# Antibody variants against a bacterial glutaredoxin

A phenylalanine on a helix of bacterial glutaredoxin, a small redox protein, marks the site studied here. The binder is an antibody Fv whose heavy chain (HC) and light chain (LC) both meet that ring. All structures and binding effects described are computed, and confirming them would take experiments.

Target sequence: MAANIEIYTWSTCPFCIRAKALLDKKQAEYQEYTIDGDDVEREKMAKRANGRRSLPQIFIKDQHIGGCDDLYELEDQGKLDQLLEV

Starting design: VH: QVQLQQWGAGLLKPSETLSLTCAVYGGSLRGDMWSWIRQPPGKGLEWIGEISHSGRTTYNPSLKSRVTMSVDTSKNQFSLKVSSVTAADTAVYFCARREEFLHGFDVWGKGTTVTVSS VL: QSVLTQPPSASGTPGQRVSISCSGSSSINGNSWVWWYQQLPGTAPKLLIFANDKRPSGVPDRFSGSKSGTSASLAISGLRSEDEADYYCAALDSDYNTWVFGTGTKVTVL

Numbering runs sequentially along each chain, not by an antibody scheme. At the start, HC Arg98, HC His103, LC Leu92 and LC Trp99 surround the ring, target Phe15, while LC Trp33 lies against target Trp10, Thr12, Cys13 and Pro14.

## 1. HC Glu100 to serine

Serine in place of HC Glu100, in CDR-H3, is expected to reduce affinity sharply. The glutamate forms a salt bridge with target Arg52 and a hydrogen bond to target Ser54. Short, neutral serine presumably cannot replace that charge pair, although this candidate has no reliable modelled pose. The starting design remains the running best.

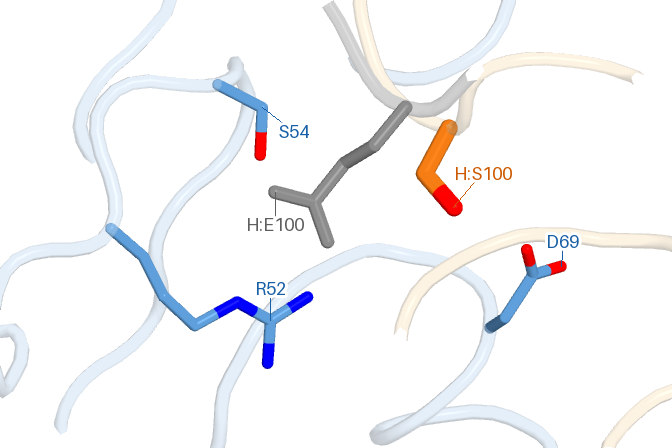
Serine (orange) in place of HC Glu100 (gray), overlaid on the earlier pose, with target Arg52, Ser54 and Asp69 in blue. Each close-up shows one of several predicted models, with close polar atoms joined by dashes; a bond that most other predictions lack is treated as absent in the text.

## 2. LC Asn31 to lysine

Lysine in place of LC Asn31, in CDR-L1, leaves predicted affinity about the same. Asparagine only grazes target Thr12 and Ile17, and lysine brushes these and Pro14 just as lightly. The position seems peripheral, and added packing elsewhere brings no clear benefit. The swap is not kept.

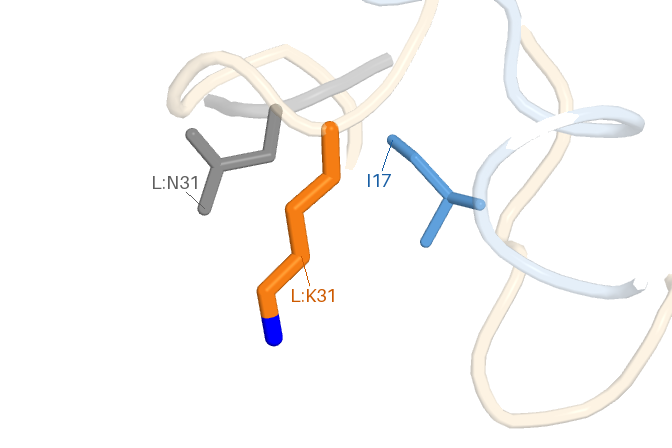
Lysine in place of LC Asn31, with target Ile17.

## 3. LC Tyr96 to phenylalanine

Phenylalanine in place of LC Tyr96, in CDR-L3, is predicted to stabilize the complex. Tyrosine makes no persistent target contact, whereas phenylalanine rests against target Pro14, Ile17 and Arg18. Losing the hydroxyl probably lets the ring settle on this largely nonpolar surface. Among other shifts, LC Trp35 reaches target Phe15 and LC Asn97 leaves target Arg18. This candidate becomes the running best.

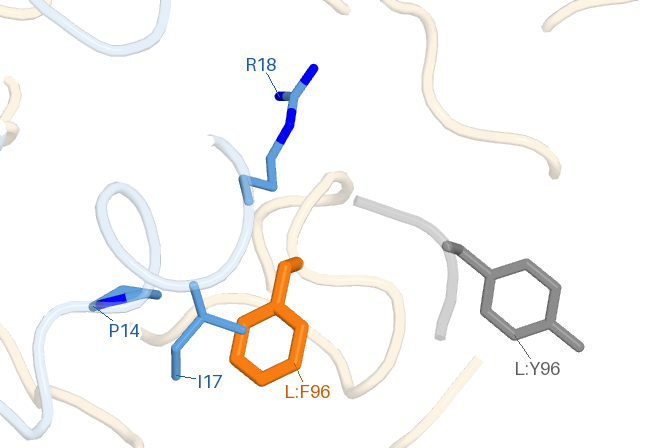
Phenylalanine in place of LC Tyr96, with the old binder overlaid on the new pose beside target Pro14, Ile17 and Arg18.

## 4. HC Phe101 to tyrosine

With tyrosine in place of HC Phe101, in CDR-H3, expected affinity is essentially unchanged. Either ring lies against target Arg42, Arg53 and Ser54, and the hydroxyl adds a hydrogen bond to Arg42. That bond may only repay the cost of taking the hydroxyl out of water. Phenylalanine stays.

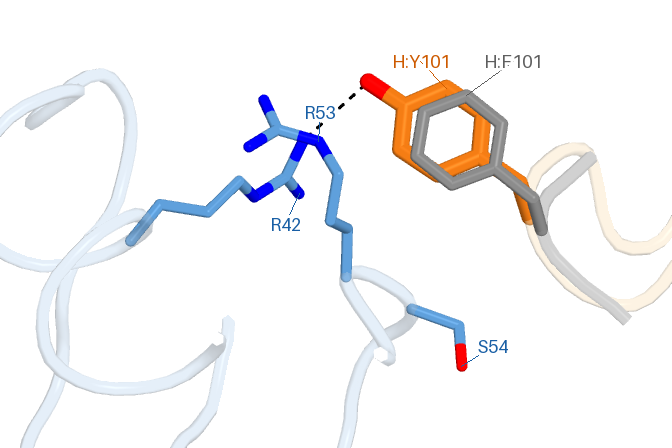
Tyrosine in place of HC Phe101, with target Arg42, Arg53 and Ser54.

## 5. HC Ser54 to asparagine

Asparagine in place of HC Ser54, in CDR-H2, is predicted to leave the complex about as stable. Serine hydrogen-bonds to target Glu73, which asparagine hardly reaches, so the bond appears to contribute little. The running best keeps serine.

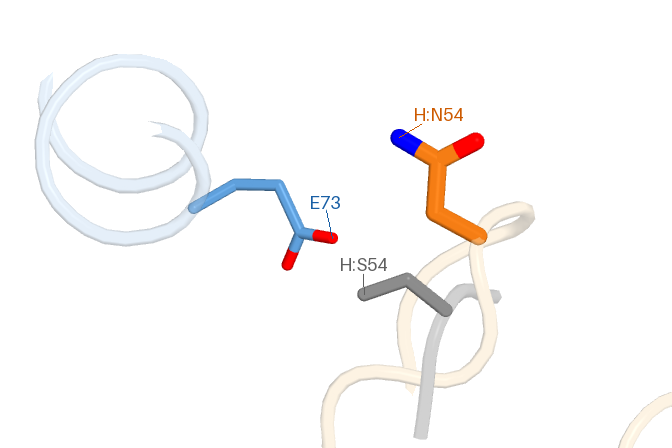
Asparagine in place of HC Ser54, with target Glu73.

## 6. HC Arg56 to proline

Proline in place of HC Arg56, in CDR-H2, is predicted to destabilize the complex severely. Arginine leans on target Tyr72 and forms a salt bridge with Asp76, though it sits near the like charge of target Arg18. The candidate cannot be placed with confidence. Proline probably gives up those contacts and may also distort the loop, and the swap is dropped.

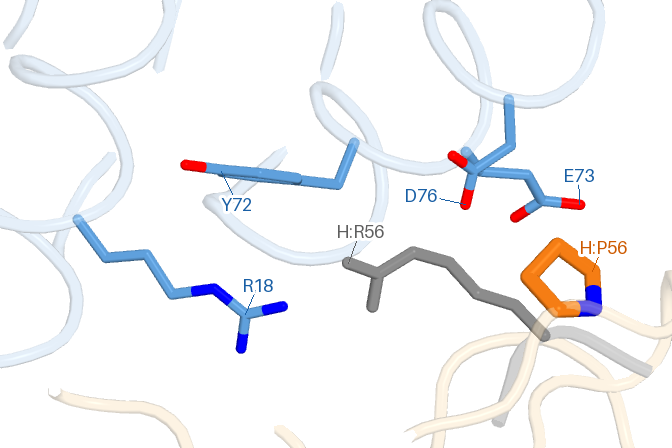
Proline in place of HC Arg56, with target Arg18, Tyr72, Glu73 and Asp76.

## 7. HC Ser52 to lysine

Lysine in place of HC Ser52, in CDR-H2, is expected to enhance affinity greatly. Serine merely skims target Glu73, while lysine forms salt bridges with target Asp69, Asp70 and Glu73. Its length and positive charge seem well matched to this acidic helix.

Elsewhere, HC Arg98 loses a salt bridge to target Asp69, while LC Asn97 and the backbone of LC Asp95 engage target Arg18. The lysine joins LC Phe96 in the running best.

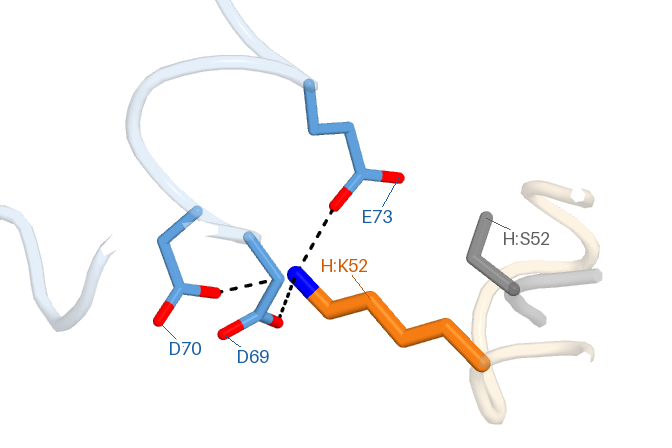
Lysine in place of HC Ser52, with target Asp69, Asp70 and Glu73.

## 8. LC Leu92 to isoleucine

Isoleucine in place of LC Leu92, in CDR-L3, is expected to reduce affinity by a wide margin. Both isomers touch target Pro14 and Phe15, so their own contacts do not explain the loss. However, HC His103 leaves target Phe15, HC Lys52 loses its bridge to target Asp69, and HC Phe101 changes partners. Branching nearer the backbone may shift how the whole Fv sits. Leucine is retained.

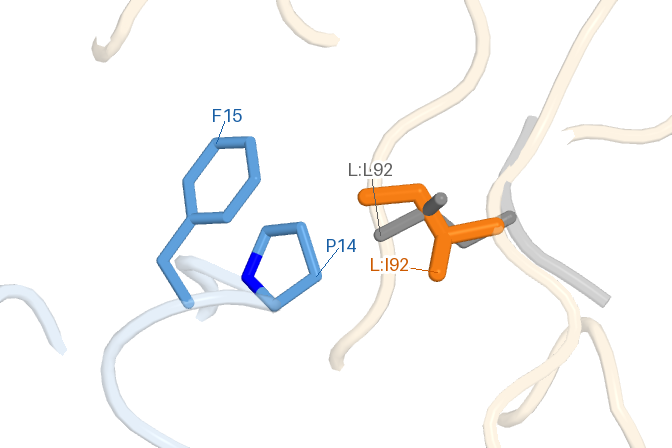
Isoleucine in place of LC Leu92, with target Pro14 and Phe15.

## 9. HC Lys52 to aspartate

Aspartate in place of HC Lys52 is predicted to destabilize the complex heavily. No dependable pose emerges, but the likely cause is electrostatic: the swap removes the positive partner of target Asp69, Asp70 and Glu73 and offers them a negative charge instead. Lysine stays.

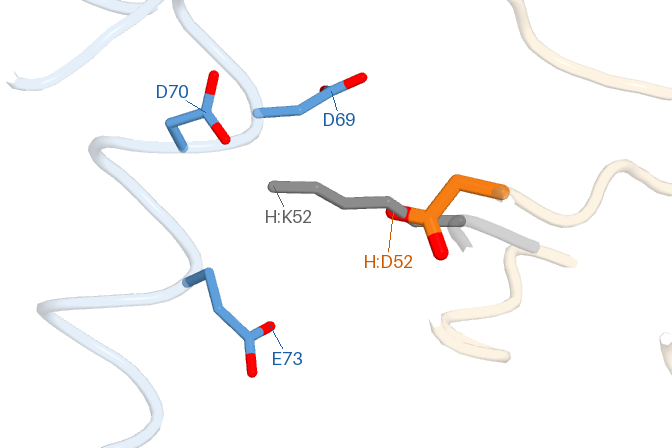
Aspartate in place of HC Lys52, with target Asp69, Asp70 and Glu73.

## 10. HC Arg56 to histidine

Histidine in place of HC Arg56 makes little difference to predicted affinity. Contact with target Glu73 persists, the salt bridge to Asp76 becomes a hydrogen bond, and packing against Tyr72 disappears. Removing a positive charge near target Arg18 may offset these losses. The swap is not carried forward.

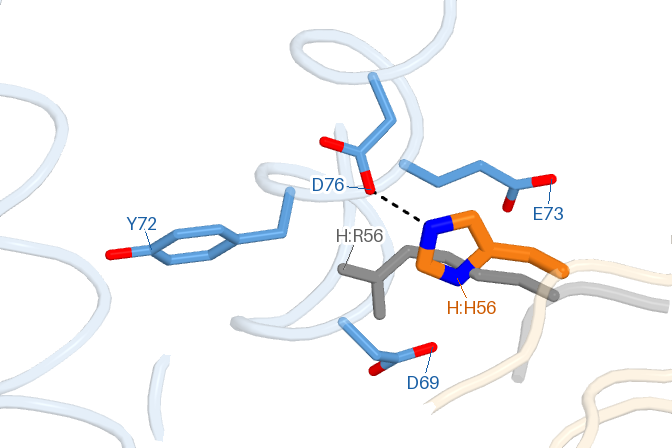
Histidine in place of HC Arg56, with target Asp69, Tyr72, Glu73 and Asp76.

## 11. HC Arg98 to phenylalanine

Phenylalanine in place of HC Arg98, in CDR-H3, is expected to reduce affinity steeply. Arginine lies against target Phe15, and the candidate's pose is too uncertain to show what replaces that contact. A rigid ring may fit this crowded spot poorly, or the charge may matter near the target's acidic helix. The running best keeps arginine.

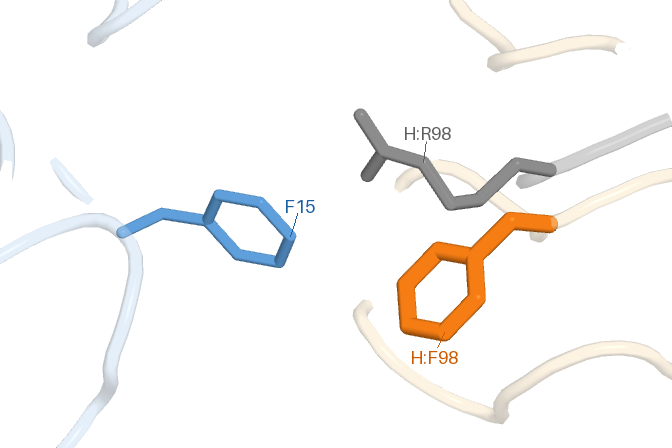
Phenylalanine in place of HC Arg98, with target Phe15.

## 12. LC Lys54 to glycine

Glycine in place of LC Lys54, in CDR-L2, is predicted to destabilize the complex greatly. Lysine rests on target Trp10, whereas glycine makes no lasting contact, and HC Glu100 also loses its packing against target Ser54. Uncovering the tryptophan, perhaps with a looser loop, plausibly accounts for the loss. The swap is discarded.

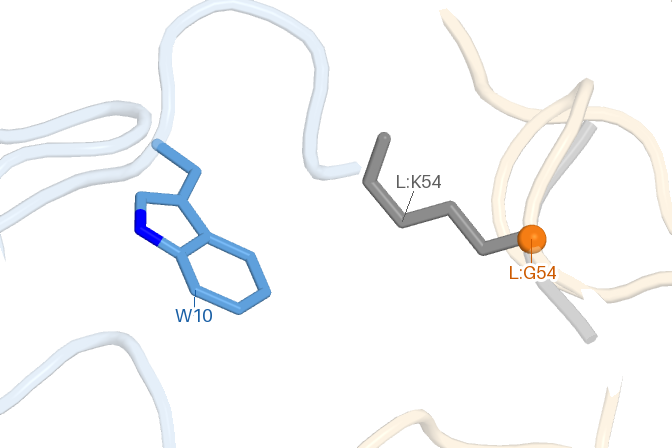
Glycine in place of LC Lys54, with target Trp10.

## 13. LC Asn97 to threonine

Threonine in place of LC Asn97, in CDR-L3, is expected to have little effect on affinity. Both side chains sit against target Arg18, suggesting that either small polar residue serves. Asparagine stays.

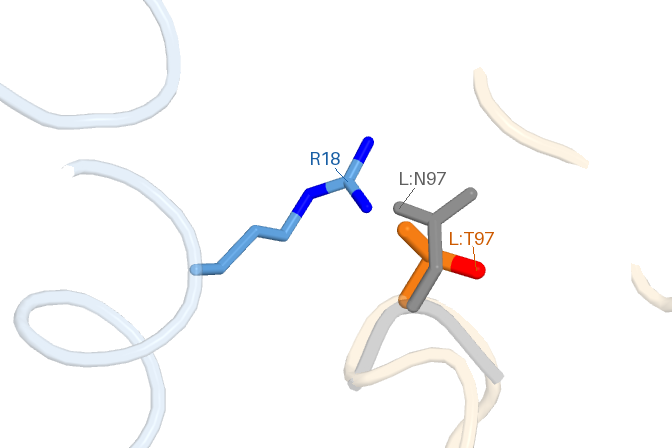
Threonine in place of LC Asn97, with target Arg18.

## 14. HC Arg56 to phenylalanine

Phenylalanine in place of HC Arg56 is expected to enhance affinity. The ring lies across target Tyr72, Glu73 and Asp76, giving up the Asp76 salt bridge but removing the like charge near target Arg18. Histidine also removes that charge without a net gain, so broader packing along the helix is the likelier advantage. This candidate becomes the running best.

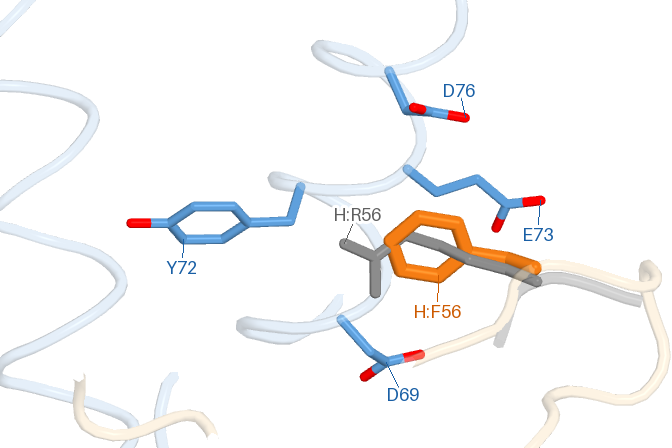
Phenylalanine in place of HC Arg56, with target Asp69, Tyr72, Glu73 and Asp76.

## 15. HC Lys52 to serine

Serine in place of HC Lys52, restoring the starting residue, is predicted to destabilize the complex strongly. The lysine's salt bridges to target Asp69, Asp70 and Glu73 give way to a glancing contact with Glu73. HC Arg98 regains its bridge to target Asp69, but the negative HC Glu50 now lies near that aspartate too. Lysine appears to remain important alongside HC Phe56 and is kept.

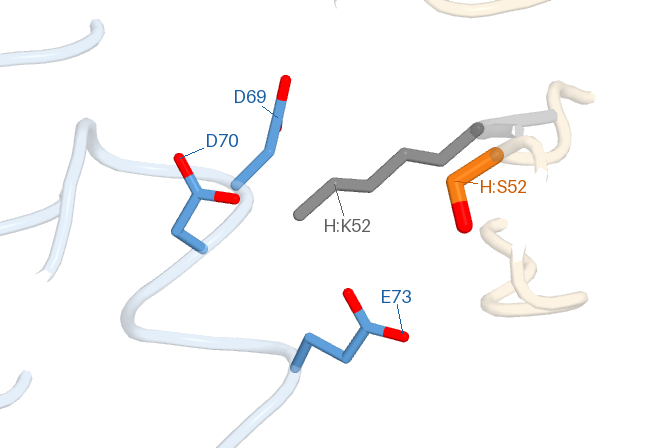
Serine in place of HC Lys52, with target Asp69, Asp70 and Glu73.

## The final design and what the predictions favor

Candidate 14 is the best overall, with far higher predicted affinity than the start and a confidently modelled interface. It carries phenylalanine in place of LC Tyr96, lysine in place of HC Ser52 and phenylalanine in place of HC Arg56.

Final design: VH: QVQLQQWGAGLLKPSETLSLTCAVYGGSLRGDMWSWIRQPPGKGLEWIGEIKHSGFTTYNPSLKSRVTMSVDTSKNQFSLKVSSVTAADTAVYFCARREEFLHGFDVWGKGTTVTVSS VL: QSVLTQPPSASGTPGQRVSISCSGSSSINGNSWVWWYQQLPGTAPKLLIFANDKRPSGVPDRFSGSKSGTSASLAISGLRSEDEADYYCAALDSDFNTWVFGTGTKVTVL

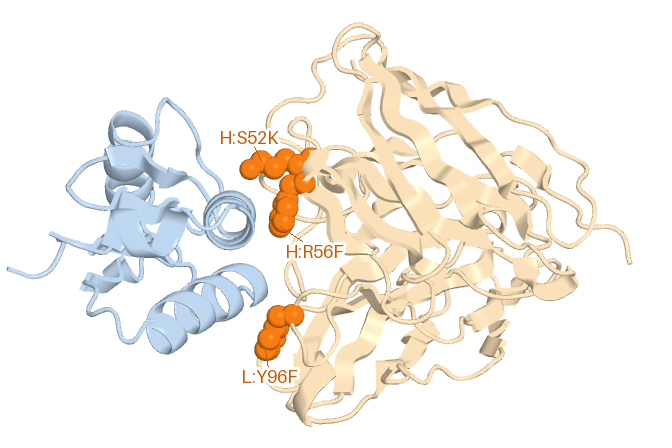
The final complex, with the target pale blue, the binder pale orange and side chains that differ from the start as orange spheres.

Along the target's acidic helix, the predictions favor a long, positive side chain at HC 52 and a nonpolar ring at HC 56. Another nonpolar ring, at LC 96, suits target Pro14, Ile17 and Arg18. Around target Phe15, they favor keeping HC Arg98 and LC Leu92; HC His103, LC Trp99 and LC Trp33 also line this region but are untested. The target's loops are best served by an acid at HC 100 facing target Arg52, either tested aromatic at HC 101, and lysine at LC 54 against target Trp10.

The predictions disfavor serine or aspartate at HC 52, proline at HC 56, phenylalanine at HC 98, shortening HC Glu100 or LC Lys54, and even isoleucine at LC 92. The polar swaps tried at LC 31, LC 97 and HC 54 are tolerated but offer no predicted gain.